# Substitutions in an antibody Fv against a Leuconostoc lactis winged helix-turn-helix protein

The target, a winged helix-turn-helix domain-containing protein from Leuconostoc lactis: MRSTEVLHLSQKEYALLSIFIQHPQKVLTYAVLLRNIWGTHLLQGQNDTLRVTVAHLRRKIGTNAGQQYIGTDVGVGYRWLSPVIMHALLEQ

The starting Fv: VH: EVQLQQSGAEVVRSGASVKLSCTASGFTFTLYFMHWVKQRPEKGLEWIGWILAERLLSYVPKFQGKATMTADTSSNTAYLQLSSLTSEDTAVYYCNAKVYLIGHIGDYWGQGTLVTVSA VL: DIVMTQSQKFMSTSVGDRVSITCKASQNIDNGLAWYQQKPGQSPKLMIYSADNRQTGVPDRFTGSGSGTDFTLTISNMQSEDLADYFCQQNYIPPYTFGAGTKLELK

Backbone model:
Amino acid sequence: MRSTEVLHLSQKEYALLSIFIQHPQKVLTYAVLLRNIWGTHLLQGQNDTLRVTVAHLRRKIGTNAGQQYIGTDVGVGYRWLSPVIMHALLEQ
Amino acid sequence: EVQLQQSGAEVVRSGASVKLSCTASGFTFTLYFMHWVKQRPEKGLEWIGWILAERLLSYVPKFQGKATMTADTSSNTAYLQLSSLTSEDTAVYYCNAKVYLIGHIGDYWGQGTLVTVSA
Amino acid sequence: DIVMTQSQKFMSTSVGDRVSITCKASQNIDNGLAWYQQKPGQSPKLMIYSADNRQTGVPDRFTGSGSGTDFTLTISNMQSEDLADYFCQQNYIPPYTFGAGTKLELK
Repeated sequence: MRSTEVLHLSQKEYALLSIFIQHPQKVLTYAVLLRNIWGTHLLQGQNDTLRVTVAHLRRKIGTNAGQQYIGTDVGVGYRWLSPVIMHALLEQ
Repeated sequence: EVQLQQSGAEVVRSGASVKLSCTASGFTFTLYFMHWVKQRPEKGLEWIGWILAERLLSYVPKFQGKATMTADTSSNTAYLQLSSLTSEDTAVYYCNAKVYLIGHIGDYWGQGTLVTVSA
Repeated sequence: DIVMTQSQKFMSTSVGDRVSITCKASQNIDNGLAWYQQKPGQSPKLMIYSADNRQTGVPDRFTGSGSGTDFTLTISNMQSEDLADYFCQQNYIPPYTFGAGTKLELK
């Protein structure tokens, strides 16, 4: 039995979570994520901004039995690792 | 086709409670964030919060104790319960399903439910 | 809470005009701003998200601009179907607050 969790997400974190859970286990490249969340006005240092936002989101959603929900594919992008999207999030 | 069908208008007495519903079709209910928004002509639009699936919700700030969001994934229905009703709760309440997709945002609104609180 | 200010409650306009609606945030919200259109008796409709991204199906005469605290929705070549209330909303930090709205009216 799990209570409803209150989760305070910024717009960027909300958008990241939304995109990830729609595409479980698929690698979403840095370019895809930056374009869809930060839009067409990309600025210098955008990869760092994405990395910070992913780190904040990771901390807020926690882990599934010690494993991160969001995996890093080094040099390529990120992916949602859980095949069971919402059950894993809510089991804490 | 995405549709959000909200429950019908309510006329309720001050001090009572009411539970509004929003039934979704045409999308995977557990993957969309269901937002609730209150609208009064003189006060404009007020965001209440969102719920994802049955369990994950964000932020019901000024509505703490007033509004409770729940969902039933087996019936694809989100609920908003309003308690201890006063005249300030007279408003139209919208459900709004949102999701970020690759290249696009899904943003769908129910038709709104008018709640009228009588003395 | 972040206050969203739309200083113009009403704007008179004519078909064919260029109209600019402004929205000011009480603090930096980066590009976390959306614009909604609402016609009488209807639900709000998302027009612009993330400050300058046009929602699917929205005519290209609608343009969002700005970042930080000052944002603008511009309607070029105003059409009669564009007469509506326009609201900004910040979605940078909860609670996601709305502006009070700007109503476009015919002269």

The site spans the target's N-terminal loop (Arg2 to Ser10), the helix from Gln11 to Gln22, residues near Asn36 and the C-terminal stretch around Leu90. Binder residues are marked VH or VL, and all others are the target's. Numbering runs sequentially along each chain.

All structures and outcomes here are computed, and no binding has been measured. Each round alters the reference, meaning the best design so far.

## Round 1: VH L57W/VL N53T

Q: Is VH L57W/VL N53T a predicted upgrade over the reference?

A: No, it's a sideways move, and the reference stands. In CDR-H2, VH Leu57 rests on target Thr4 and Val6 and pairs its backbone with Glu5 and Leu7. The pose shifts, and the bulkier tryptophan trades that pairing for a hydrogen bond to Glu5 and packing against Leu7, Leu17 and Ile61. VL Thr53 loses a faint contact with Gly39.

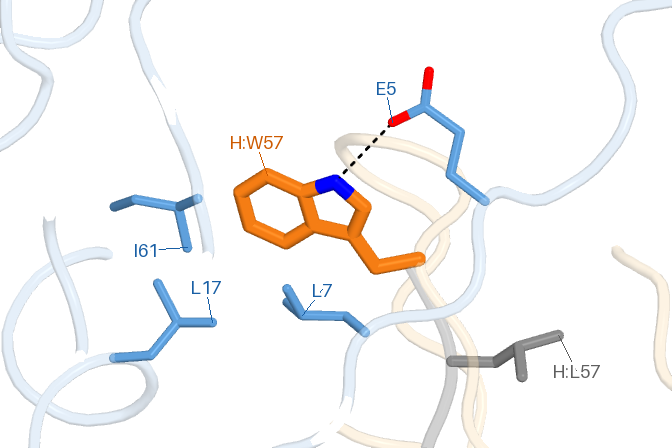
VH L57W near target Glu5, Leu7, Leu17 and Ile61, with the old binder laid onto the new pose (old side chain gray, new orange, target blue). Here and below, any dashes link polar atoms that lie close in one sampled model; some don't hold up in repeat predictions, and the text doesn't count them.

## Round 2: VH L101Y/VL D52F

Q: Before I order VH L101Y/VL D52F, is it expected to hurt binding?

A: No, it's predicted to be essentially neutral, so the reference stays. VH Tyr101 in CDR-H3 leans on target Gln22 as leucine does. VL Phe52 cannot make the aspartate's hydrogen bond to His41 and only grazes Gly39, suggesting that this bond matters little.

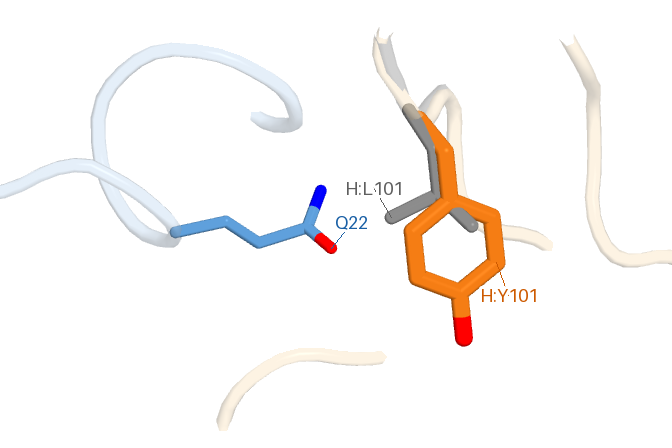
VH L101Y beside target Gln22.

## Round 3: VL Y92N

Q: Evaluate VL Y92N: better, worse or equivalent?

A: A better predicted binder, and the new reference. Both side chains at this CDR-L3 position only brush target Ser10 and Gln11, so the contacts don't explain the gain.

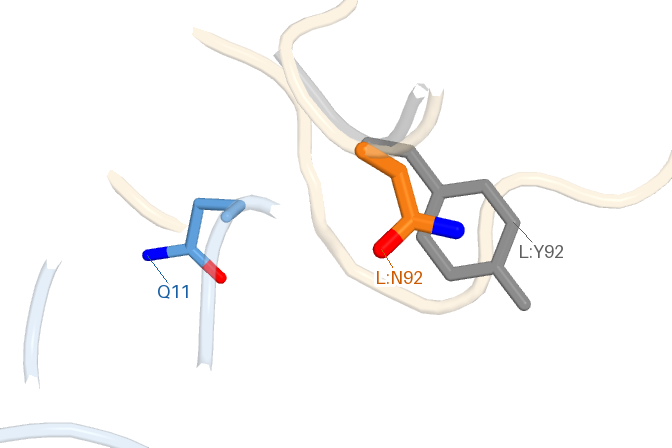
VL Y92N beside target Gln11.

## Round 4: VH R55N/VL Y96F

Q: Would you keep VH R55N/VL Y96F or drop it?

A: Drop it; predicted binding suffers. VH Asn55 removes a like-charge encounter with target Arg2, keeps the backbone bond to Glu5 and adds a hydrogen bond to Leu90's backbone. VL Phe96 lacks the hydroxyl that bonds to Leu9's backbone. That loss is a plausible cause, but neither substitution is tested alone.

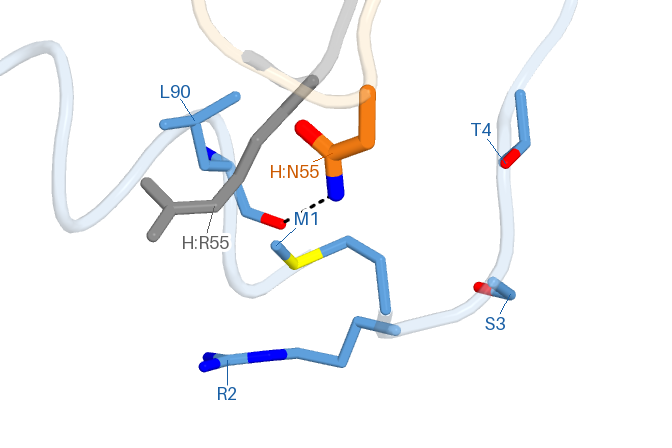
VH R55N with target Met1, Arg2, Ser3, Thr4 and Leu90.

## Round 5: VH Y100R/L101A

Q: If the reference acquires VH Y100R/L101A, which way would binding move?

A: Probably nowhere; the prediction stays flat and the reference holds. VH Arg100 gives up tyrosine's hydrogen bond to target Gln11 and its contact with Tyr14. It retains Ala15, Ser18 and Ile19, and new bonds to the backbones of Ile19 and Asn36 may compensate. VH Ala101 still reaches Gln22.

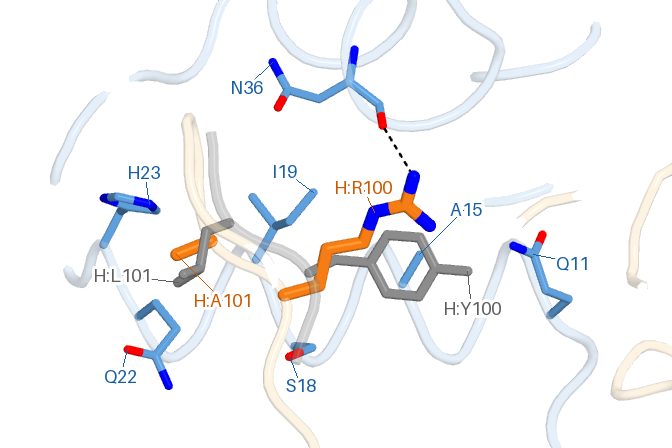
VH Y100R/L101A with target Gln11, Ala15, Ser18, Ile19, Gln22, His23 and Asn36.

## Round 6: VH W50F/Y59L

Q: Is VH W50F/Y59L a predicted upgrade over the reference?

A: No, it's a downgrade and is set aside. VH Trp50 covers target Leu9 and Tyr14, while the smaller phenylalanine reaches only Tyr14. VH Leu59 loses tyrosine's light touch on Val6 and His8, and VH Arg55 loses its backbone bond to Glu5. Either reduction in size could loosen CDR-H2.

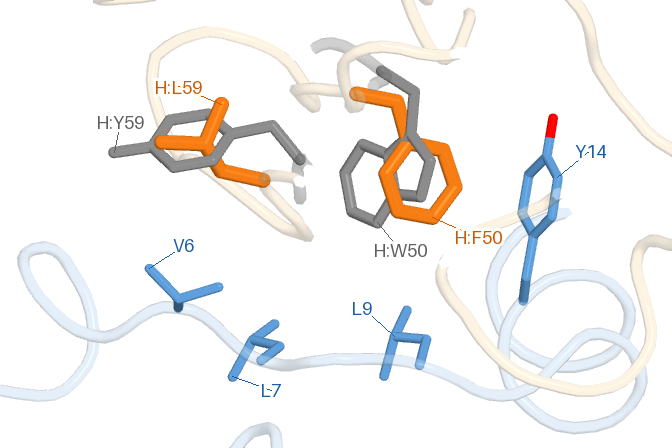
VH W50F/Y59L with target Val6, Leu7, Leu9 and Tyr14.

## Round 7: VH L57V/L101Y

Q: Before I order VH L57V/L101Y, is it expected to hurt binding?

A: No, it's predicted to help, and both substitutions join the reference. VH Val57 keeps leucine's contacts, and VH Tyr101 stays against target Gln22. Nearby, VH Tyr100 gains a backbone bond to Gln22, and VL Asn92 bonds to Gln11's backbone. Beta-branched valine may suit the strand-like pairing with Glu5 and Leu7, though its contribution isn't isolated.

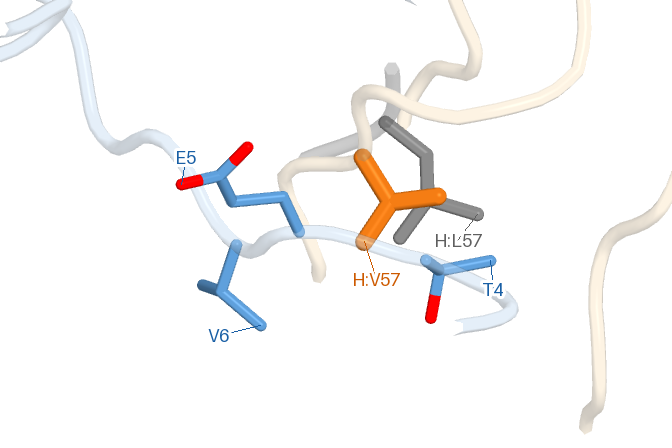
VH L57V with target Thr4, Glu5 and Val6.

## Round 8: VH Y100Q

Q: Evaluate VH Y100Q: better, worse or equivalent?

A: A much worse predicted binder, so VH Tyr100 stays. Tyrosine lies along target Tyr14, Ala15, Ser18 and Ile19 and hydrogen-bonds to Gln11. Glutamine loses Gln11, Tyr14 and the backbone bond to Gln22. It also lacks the extra bonds that arginine makes in round 5, which may explain the difference.

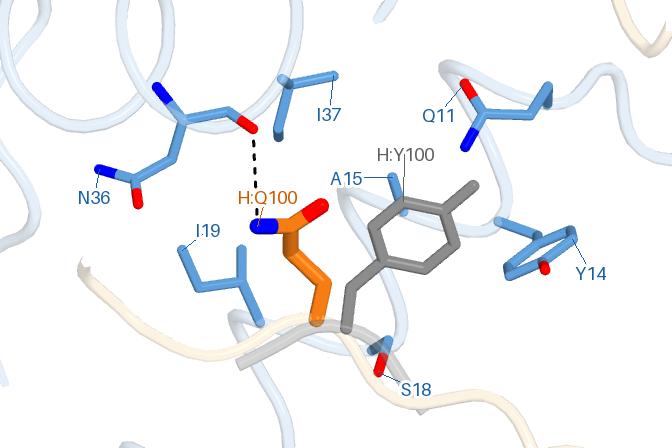
VH Y100Q with target Gln11, Tyr14, Ala15, Ser18, Ile19, Asn36 and Ile37.

## Round 9: VH S58V

Q: Would you keep VH S58V or drop it?

A: Drop it; predicted binding suffers badly. VH Ser58 hydrogen-bonds to target His8 and the backbone of Leu7. Valine touches both, but its side chain can bond to neither, and VH Arg55 loses its pairing with Glu5. This spot appears to need a polar group.

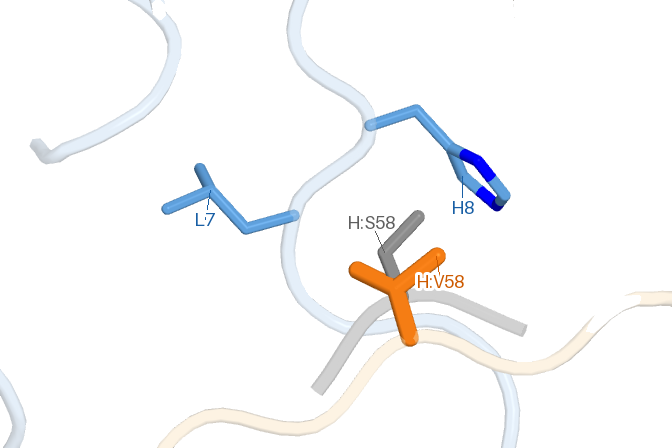
VH S58V with target Leu7 and His8.

## Round 10: VH F33Y/VL N31W

Q: If the reference acquires VH F33Y/VL N31W, which way would binding move?

A: Sharply downward in the prediction, so the reference is unchanged. VH Phe33 in CDR-H1 nestles against target Tyr14, Leu17 and Ser18, and VL Asn31 hydrogen-bonds to Lys12. The variant cannot be placed reliably, so its contacts are unknown. A buried hydroxyl or an oversized tryptophan could be responsible.

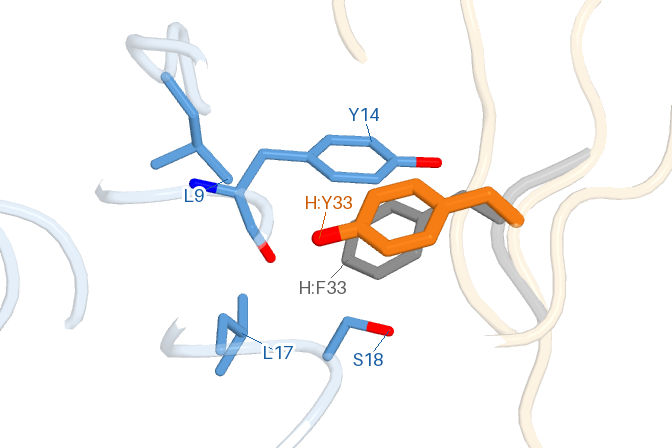
VH F33Y laid onto the earlier design's pose, with target Leu9, Tyr14, Leu17 and Ser18.

## Round 11: VH E54S/S58D

Q: Is VH E54S/S58D a predicted upgrade over the reference?

A: Yes, and both substitutions carry forward. VH Glu54 only skims target Thr4 and Leu90, whereas serine pairs its backbone with Leu90. VH Asp58 loses the bond to Leu7's backbone but, unlike valine, keeps one to His8. VH Arg55 also gains a bond to Leu89's backbone. A closer hold on the C-terminal stretch may help, but the credit can't be divided.

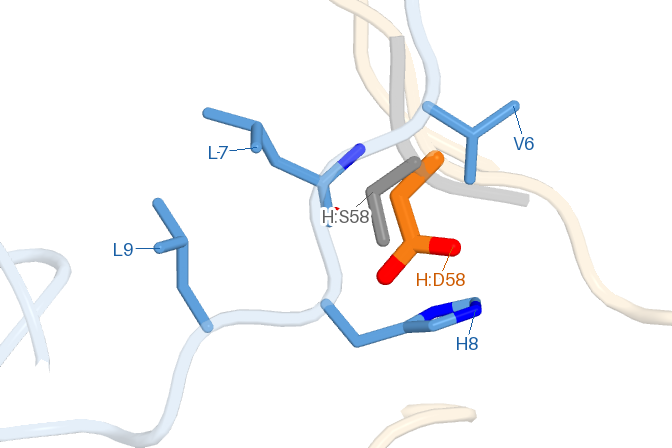
VH S58D with target Val6, Leu7, His8 and Leu9.

## Round 12: VH F33L

Q: Before I order VH F33L, is it expected to hurt binding?

A: Yes, predicted binding suffers greatly, and VH Phe33 stays. Its ring now spans target Leu9, Tyr14, Leu17 and Ser18, while leucine reaches only Tyr14. Being hydrophobic seems insufficient without the ring's breadth.

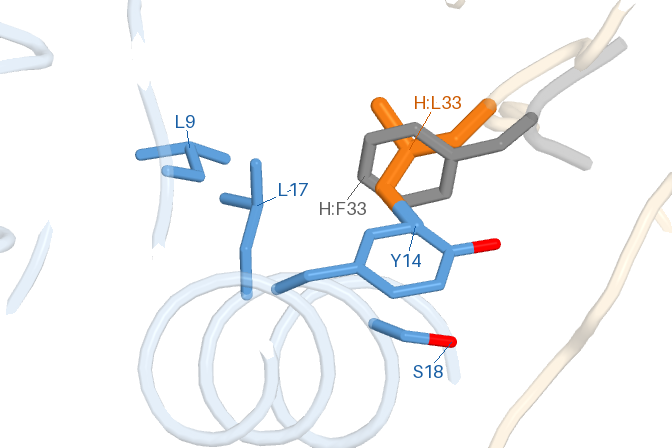
VH F33L with target Leu9, Tyr14, Leu17 and Ser18.

## Round 13: VH Y100N

Q: Evaluate VH Y100N: better, worse or equivalent?

A: A far worse predicted binder, and it is discarded. VH Asn100 keeps target Ala15, Ser18 and Ile19 but loses tyrosine's links to Gln11, Tyr14 and Gln22. Like glutamine, it seems too small to cover this helix face and forms no replacement bonds.

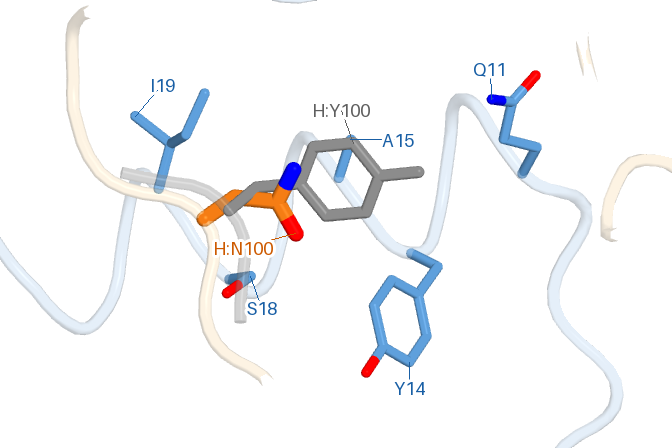
VH Y100N with target Gln11, Tyr14, Ala15, Ser18 and Ile19.

## Round 14: VH V57I

Q: Would you keep VH V57I or drop it?

A: Either way; predicted binding doesn't shift, so VH Val57 remains. Isoleucine, also beta-branched, makes the same contacts with target Thr4 and Val6 and the same backbone bonds to Glu5 and Leu7.

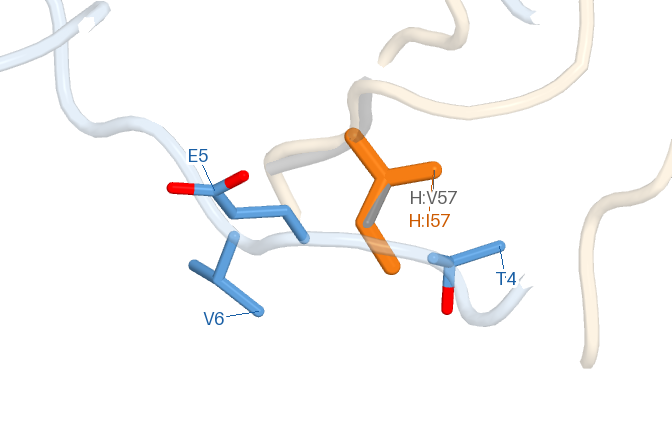
VH V57I with target Thr4, Glu5 and Val6.

## Round 15: VH L56P

Q: If the reference acquires VH L56P, which way would binding move?

A: Steeply downward in the prediction, so VH Leu56 is retained. Leucine fits against target Leu7 and Leu89, while proline scarcely reaches Val6 and Leu7. Besides losing that hydrophobic contact, its rigid ring may distort CDR-H2 where it pairs with the target's backbone.

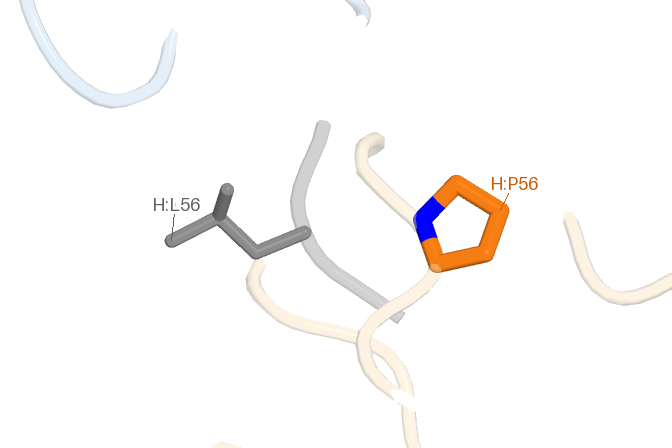
VH L56P with the old binder laid onto the new pose and no target residue close enough to draw.

## Round 16: VH L31P

Q: Is VH L31P a predicted upgrade over the reference?

A: Yes, and it becomes the reference. VH Leu31 contacts target Ile21 and Gln22. Proline keeps Ile21, adds Met86 and Leu90, and makes a backbone hydrogen bond to Gln22. Its compact ring probably fits this hydrophobic patch and may steady CDR-H1.

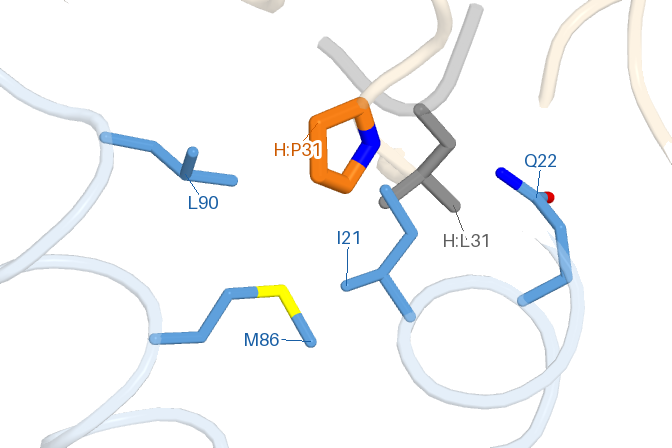
VH L31P with target Ile21, Gln22, Met86 and Leu90.

## Round 17: VH I102E

Q: Before I order VH I102E, is it expected to hurt binding?

A: Yes, predicted binding suffers severely, and the reference stands. VH Ile102 sits against target Ile19, His23 and Asn36, with a backbone bond to His23. The glutamate variant yields no trustworthy complex, perhaps because burying a charge beside Ile19 is costly.

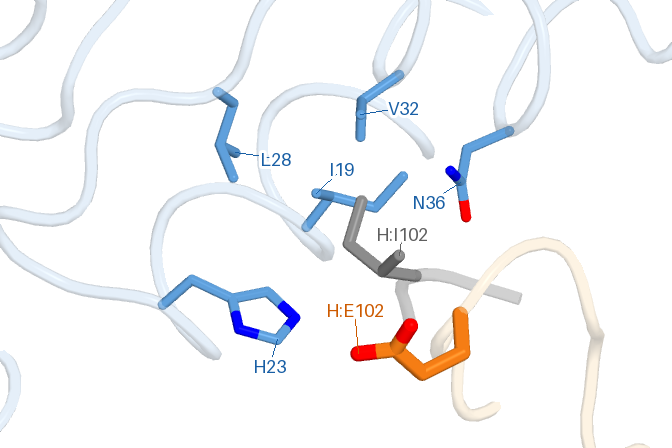
VH I102E with target Ile19, His23, Leu28, Val32 and Asn36.

## The overall best design

The round 16 design carries VH L31P/E54S/L57V/S58D/L101Y and VL Y92N. It is predicted to bind far better than the starting Fv, with a confidently modelled interface.

Its sequence: VH: EVQLQQSGAEVVRSGASVKLSCTASGFTFTPYFMHWVKQRPEKGLEWIGWILASRLVDYVPKFQGKATMTADTSSNTAYLQLSSLTSEDTAVYYCNAKVYYIGHIGDYWGQGTLVTVSA VL: DIVMTQSQKFMSTSVGDRVSITCKASQNIDNGLAWYQQKPGQSPKLMIYSADNRQTGVPDRFTGSGSGTDFTLTISNMQSEDLADYFCQQNNIPPYTFGAGTKLELK

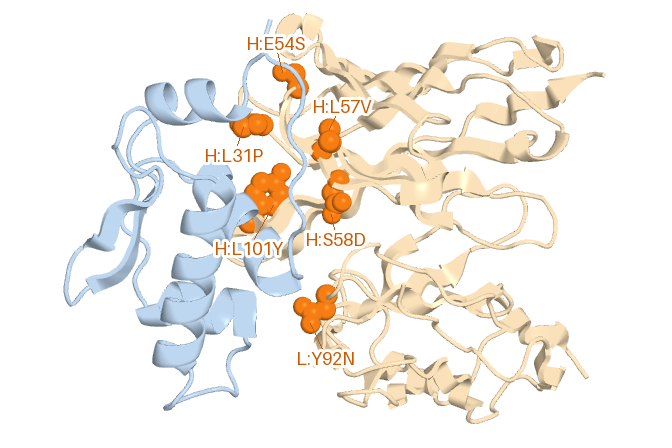
The whole final complex, with the target pale blue, the binder pale orange and side chains that differ from the start as orange spheres.

## What this target wants from a binder

Against the helix from Gln11 to Gln22, the predictions favor broad rings: phenylalanine at VH 33 and tyrosine at VH 100, where arginine is tolerated alongside VH L101A. They favor nonpolar isoleucine at VH 102 and proline at VH 31, facing Ile21, Met86 and Leu90. VH 101 appears permissive.

Along the target's N-terminal loop, they favor a CDR-H2 that pairs with the backbone, with leucine at VH 56, valine or isoleucine at VH 57, and a hydrogen-bond partner for His8 at VH 58. Asparagine is preferred to tyrosine at VL 92. Evidence from paired substitutions also supports VH Trp50, VH Ser54 and VL Tyr96, with less certainty.

The predictions argue against leucine at VH 33, proline at VH 56, valine at VH 58, glutamine or asparagine at VH 100, glutamate at VH 102, and the pair VH F33Y/VL N31W.